# Antibody mutations against a bacterial phage-related protein

Target, a bacterial phage-related protein: MDAVPLNPERLRKLVWLVDSLDRLTGLPPAVRHKLGFALYQAQIGQKHESAKMLHGFAETVWQVRADDPGGTYRAVYVAQLGEAVYVLHVFQKKATSGIATPQRELDLIRQRLQLARKLAGN

Starting Fv, numbered sequentially along the heavy (H:) and light (L:) chains, with target residues left unprefixed: VH: QVQLQQSDAELVKPGASVKISCKASGYIFTDYNMHWVKQKPEQGLEWIGYIRPSEDTTKYNEKFKGKATLTADKSSSTAYMQLNSLTSEDSAVYFCKMGAIYYWGQGTTLTVSS VL: DIVMTQSQKFMSTSLGNRVSVTCKASQNIINLVAWFQQKPGQSPKTLIYSAITRFSGVPDRFTGSGSGTDFTLTINNVQSEDLAEYFCQQNYQLPLTFGGGTKLEIK

Backbone model:
């Protein structure tokens, strides 16, 4: 574990929208750790090496992948909206779905991005 | 405003069952898991489990499997916890809680007395 | 199960002072800790989650810090309404677990 000591005055807040924290907590240990650490890196202004931009949004929306024998898990967040990192969604993408994010998950991400904008004062 | 209104205090005899309700308002019920927590005076807090109403799925603390059964009624935005085979060790205050960290119900005191 | 330890069961302070409540996890939980306040006869209320993120409506005199295994809730400019018990909780893995609590009294 490569945790960096926190400085509260330099660390962005991490806001978990809807059930995203509950979903993270239910993931397999290694997946949970990787996704949780990637979100911590976003809080200190960094981007985890596996974070990739999720296309189709006006804002820069990031996703981080973590793989497990049962499938791929993703955390989706936005970090350039006010002074917080907003975790929009955490979900499993089943192995049979291919690489693309299913439309149902994209729709949830869009809805929660609107919520994040409202919370950030936009 | 989010509100979690729990059912009234219960006084029951050992061996009985009880069903505690938690009616949610002020948010979309299916957007969050409903958690349940036990608090005994001076003994702290124990997580019982949650139900995810959108998928009708549950997770339990192993200590409470067989003791607690969690259900939800989406049409009334109400979560339920049934406790079975009650003993004096089940006497406690029970809370429902919206998600892992957000809002708590007012608590329901359960007294199991012979 | 992850054990959350609050080594100080009781703390005393005076109005306007700064007090720090500590919580130690039995394993690395990154920053997935929450802090709750429980006043006598009331249900808990959320203060901080994700180690540092203040919940809606919580005064900015409450701050959180720490990562890994060691976490701190700091109350600046302590007010009379801060008389309560404070609990940490990890939300890193199931089952969720709580610290034993720290009761704050004001002299």
């Amino acid at each position: 574990m490569d945790a960096v000591p926190l400085n509260p005055e330099r660390l962005r807040k991490l806001v978990w929208l809807v059930d995203s924290l509950d979903r993270l907590t239910g993931l397999p240990p290694a997946v949970r750790h990787k996704l949780g650490f990637a979100l911590y890196q976003a809080q200190i202004g960094q981007k985890h090496e596996s974070a990739k931009m999720l296309h189709g949004f006006a804002e820069t929306v990031w996703q981080v992948r973590a793989d497990d024998p049962g499938g791929t898990y993703r955390a989706v967040y936005v970090a350039q909206l006010g002074e917080a990192v907003y975790v929009l969604h955490v979900f499993q993408k089943k192995a049979t779905s291919g690489i693309a994010t299913p439309q149902r998950e994209l729709d949830l991400i869009r809805q929660r991005l609107q919520l994040a904008r409202k919370l950030a004062g936009n | 405003q989010v509100q979690l209104q729990q059912s009234d205090a219960e006084l029951v005899k050992p061996g009985a069952s009880v069903k505690i309700s938690c009616k949610a308002s002020g948010y979309i019920f299916t957007d969050y898991n409903m958690h349940w927590v036990k608090q005994k005076p001076e003994q702290g807090l124990e997580w019982i489990g949650y139900i995810r109403p959108s998928e009708d799925t549950t997770k339990y603390n192993e200590k409470f499997k067989g003791k607690a059964t969690l259900t939800a009624d989406k049409s009334s935005s109400t979560a339920y916890m049934q406790l079975n085979s009650l003993t004096s060790e089940d006497s406690a205050v029970y809370f429902c809680k919206m998600g892992a960290i957000y809002y708590w119900g007012q608590g329901t005191t359960l007294t199991v007395s012979s | 199960d992850i054990v959350m330890t609050q080594s100080q069961k009781f703390m005393s302070t005076s109005l306007g002072n700064r007090v720090s409540v500590t919580c130690k996890a039995s394993q690395n939980i990154i920053n997935l800790v929450a802090w709750f306040q429980q006043k006598p006869g009331q249900s808990p209320k959320t203060l901080i989650y994700s180690a540092i993120t203040r919940f809606s409506g919580v005064p900015d005199r409450f701050t959180g810090s720490g990562s890994g295994t060691d976490f701190t809730l700091t109350i600046n400019n302590v007010q009379s309404e801060d008389l309560a018990e404070y609990f940490c909780q990890q939300n890193y893995q199931l089952p969720l677990t709580f610290g034993g609590g720290t009761k704050l009294e004001i002299k």

All structures and binding changes come from computational modelling of each variant's interface, not from measurement.

## The light-chain loops

Design 1. L:Y92, in CDR-L3, rests on R32 of a target helix and hydrogen-bonds to R32 and H33. Is L:Y92D neutral for binding?

Prediction: No, it is strongly detrimental. The model cannot place the antibody with confidence. Aspartate might seem to suit an arginine, but probably cannot replace the ring's packing.

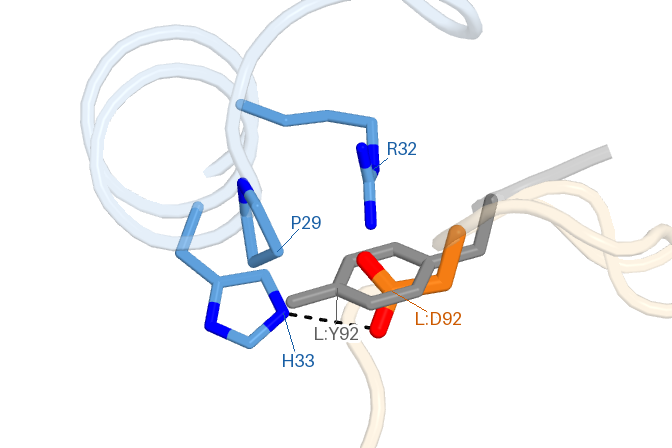
L:Y92D beside P29, R32 and H33, with the old side chain gray, the new one orange and the target blue. In every panel, a dashed line is a polar contact in that particular model; the text goes by what most predictions agree on, which may be fewer bonds.

Design 2. In CDR-L2, L:R54 sits near the similarly charged K13. In CDR-L3, L:N91 contacts L21 and makes a backbone hydrogen bond to T25. Is L:R54Y/L:N91Q likely to hurt the interaction?

Prediction: No, it should help greatly, and this becomes the template, the design that later mutations build on. L:Y54 packs against and hydrogen-bonds to K13, L:Q91 keeps the asparagine's contacts, and H:R52 now leans on R23. Relieving charge repulsion is a plausible cause, though neither mutation is tested alone.

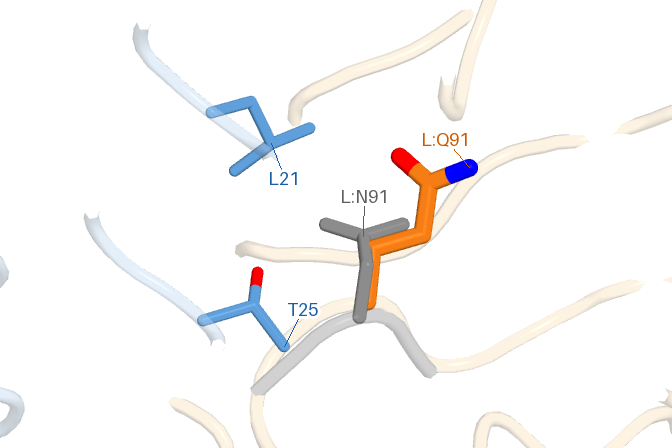
L:N91Q beside L21 and T25.

Design 3. L:L32, in CDR-L1, lies against W16 on a target strand. Should L:L32A be considered a downgrade?

Prediction: Yes, a downgrade. Alanine leaves W16 and only grazes R32. CDR-L3 gains some helix contacts but loses the L:Q93 hydrogen bond to R32, while packing on L14 and V15 disappears. Leucine's bulk probably helps seat the strand.

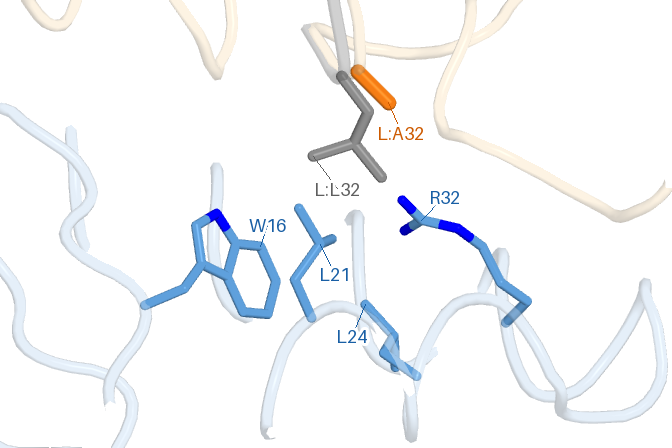
L:L32A with W16, L21, L24 and R32.

Design 4. L:T53, in CDR-L2, touches K13 and L14 and hydrogen-bonds to the L14 backbone. L:Q91 contacts L21 and T25. Does L:T53W/L:Q91I leave binding unchanged?

Prediction: No, it is much worse, and no reliable pose emerges. Tryptophan removes a hydroxyl suited to an exposed backbone, and branched isoleucine may fit poorly beside the helix. Either could be responsible.

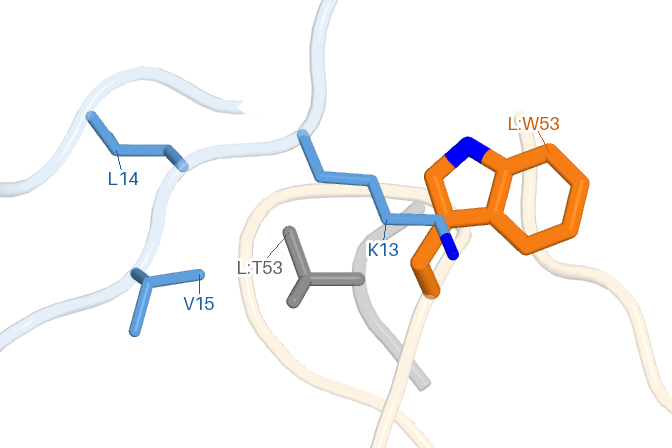
L:T53W laid onto the template's pose, beside K13, L14 and V15.

## Around W16 and V18

Design 5. H:Y32, in CDR-H1, covers V18 in a target loop. L:S50, in CDR-L2, touches L14 and hydrogen-bonds to W16. Would H:Y32V/L:S50Y harm the interaction?

Prediction: Yes, probably severely. The binding geometry becomes uncertain. Valine offers V18 less surface, and tyrosine may be too large for serine's place.

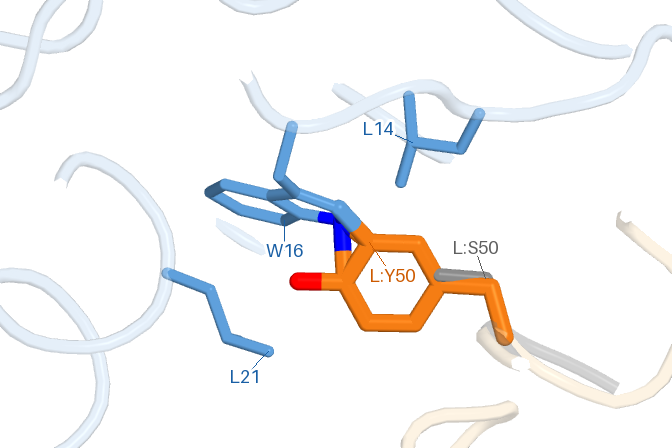
L:S50Y with L14, W16 and L21.

Design 6. Near L:S50 and its bond to W16, L:I52 packs against L11 and K13. Is L:S50F/L:I52G a step down from the template?

Prediction: Yes, a large one, with no dependable pose. Phenylalanine cannot make serine's hydrogen bond and glycine has no side chain to pack, so both may contribute.

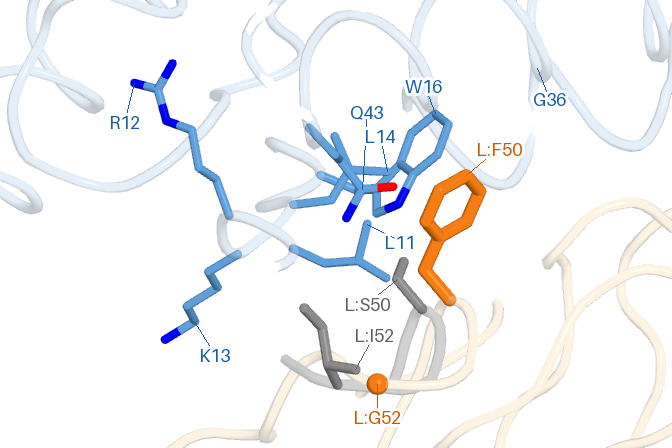
L:S50F/L:I52G among L11, K13, L14 and W16.

## The helices at D22 and R32

Design 7. H:A100, in CDR-H3, touches L21, while L:Y92 contacts R32 and H33. Is H:A100S/L:Y92W a neutral change?

Prediction: No, it is beneficial and becomes the template. H:S100 hydrogen-bonds to D22 through both backbone and side chain. L:W92 spreads over L24, R32, H33 and G36, keeping the backbone bond to R32. A few other light-chain contacts lapse. A hydroxyl suits the carboxylate and a broad ring suits the helix face, but their effects cannot be separated.

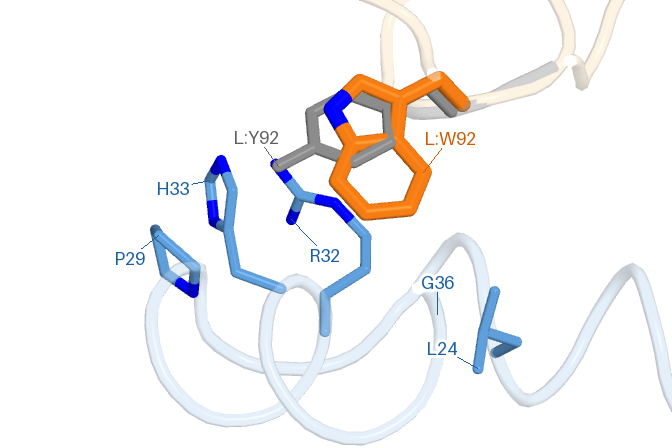
L:Y92W with L24, R32, H33 and G36.

Design 8. H:D31, in CDR-H1, rests on V18, and H:S100 bonds to D22. Is H:D31H/H:S100H likely to weaken binding?

Prediction: Yes, substantially. H:H31 only brushes V18 and D19. H:H100 packs on L21 and D22 and hydrogen-bonds to D22 and T25, but neighbouring H:I101 loses W16 and L21. The new bonds may not repay that lost hydrophobic packing.

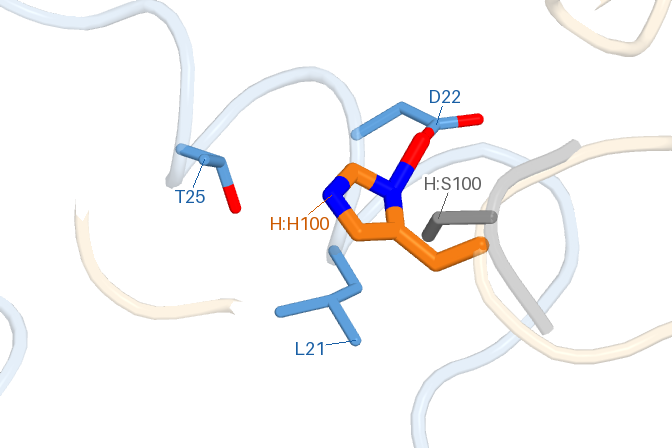
H:S100H beside L21, D22 and T25.

## The segment from L11 to W16

Design 9. L:A51, in CDR-L2, has no lasting contact with the target. Should L:A51M count as a downgrade?

Prediction: No, an upgrade, and it becomes the template. Methionine just reaches L11, while L:I30 loses Y40, L:N31 loses Q43 and L:T53 loses K13. These contacts do not explain the gain.

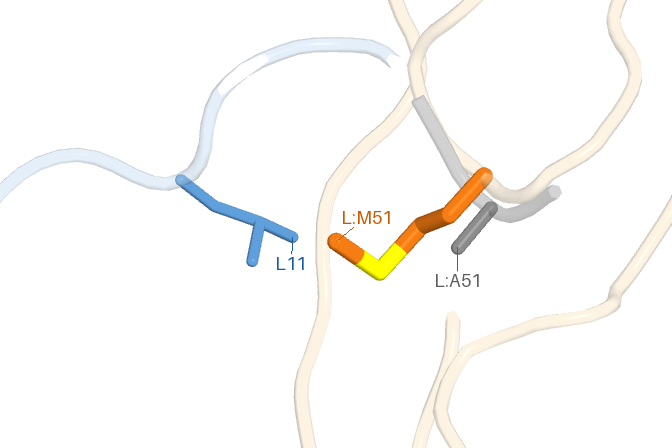
L:A51M near L11.

Design 10. L:L32 packs against W16, and L:S50 hydrogen-bonds to it. Is L:L32I/L:S50R neutral?

Prediction: No, it is highly detrimental, leaving no trustworthy pose. Arginine may crowd W16 and brings positive charge toward K13, while isoleucine's different branching could also disturb the fit.

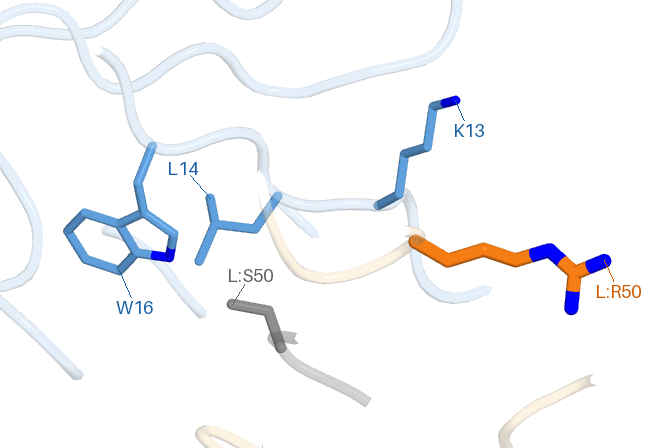
L:S50R laid onto the template's pose, with K13, L14 and W16.

Design 11. H:Y102, in CDR-H3, hydrogen-bonds to the W16 backbone, and L:I52 lies against L11 and K13. Would H:Y102E/L:I52T hurt the interaction?

Prediction: No, it probably stays about the same, so the template is kept. H:E102 only skims V18, L:T52 makes a backbone hydrogen bond to K13, and H:S100 loses its backbone bond to D22. Both positions may be tolerant, or the effects may cancel.

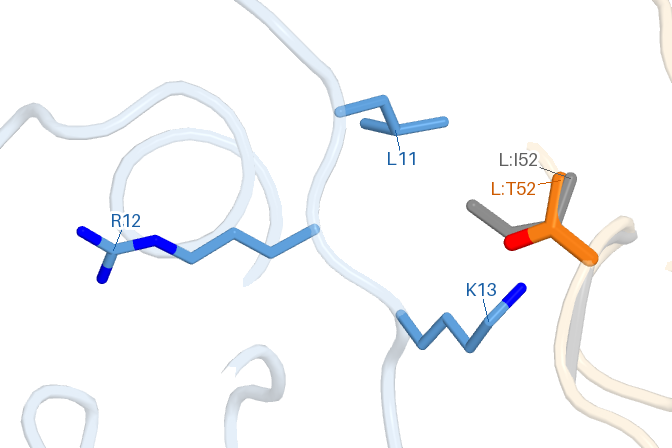
L:I52T with L11, R12 and K13.

## The surface from W16 to D22

Design 12. H:G99, in CDR-H3, makes marginal contact with D22. Does H:G99L fall below the template?

Prediction: Yes, it is a downgrade. Leucine packs on L21 and D22, and H:S100 trades its backbone bond to D22 for a bond to the V18 backbone. H:I101 again loses W16 and L21, suggesting that added bulk displaces the loop.

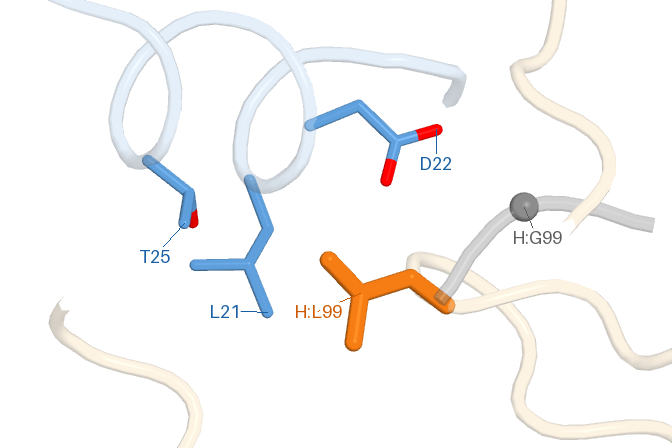
H:G99L beside L21, D22 and T25.

Design 13. H:Y32 packs against V18. Is H:Y32F neutral as far as binding goes?

Prediction: Yes, essentially neutral, and the template stays. Phenylalanine keeps the V18 contact, so the hydroxyl appears dispensable.

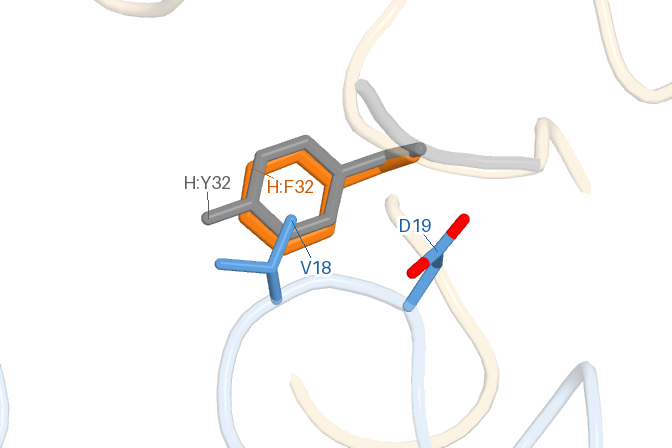
H:Y32F near V18 and D19.

Design 14. L:S50 hydrogen-bonds to W16. Is L:S50W likely to damage the interaction?

Prediction: Yes, greatly, and the model settles on no convincing pose. This mutation isolates the position. Together with the tyrosine, phenylalanine and arginine designs, it suggests that large side chains do not fit here.

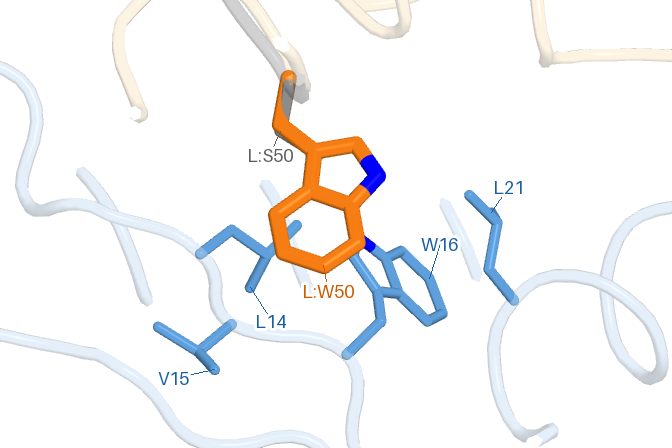
L:S50W with L14, V15, W16 and L21.

## What the target favors

The best is design 9, carrying H:A100S/L:A51M/L:R54Y/L:N91Q/L:Y92W. It has a confidently modelled interface and is predicted to bind far better than the starting Fv.

Final sequence: VH: QVQLQQSDAELVKPGASVKISCKASGYIFTDYNMHWVKQKPEQGLEWIGYIRPSEDTTKYNEKFKGKATLTADKSSSTAYMQLNSLTSEDSAVYFCKMGSIYYWGQGTTLTVSS VL: DIVMTQSQKFMSTSLGNRVSVTCKASQNIINLVAWFQQKPGQSPKTLIYSMITYFSGVPDRFTGSGSGTDFTLTINNVQSEDLAEYFCQQQWQLPLTFGGGTKLEIK

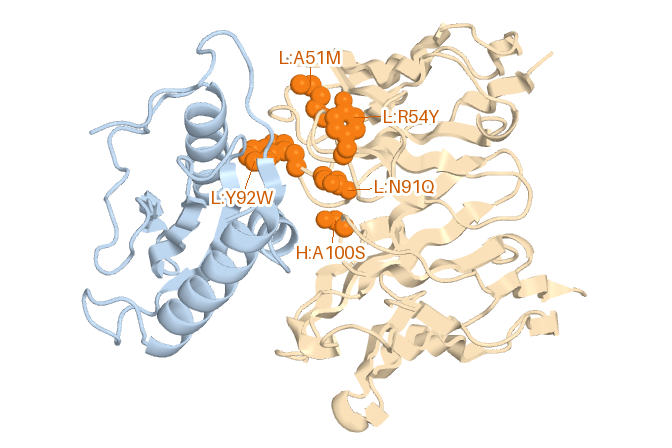
The final complex, with the target pale blue, the binder pale orange and mutated side chains as orange spheres.

Around W16, the predictions favor a small hydrogen-bonding residue at L:50, leucine at L:32 and hydrophobic support from L:Y49 and H:I101. L:T53 bonds to the L14 backbone. Nearby they favor methionine at L:51, for unclear reasons, and tyrosine over arginine at L:54, though only tested alongside L:N91Q.

On the helices, they favor a large aromatic at L:92, with L:Q93 bonding to R32 and L:Q91 against L21. D22 takes hydrogen bonds from H:H35 and H:S100, and R23 forms a salt bridge with H:E55. Over V18, either tyrosine or phenylalanine serves at H:32.

The predictions argue against bulk at L:50, aspartate at L:92, alanine at L:32, and larger side chains at H:99 or, less certainly, H:100, where new contacts come at the expense of H:I101's packing on W16 and L21.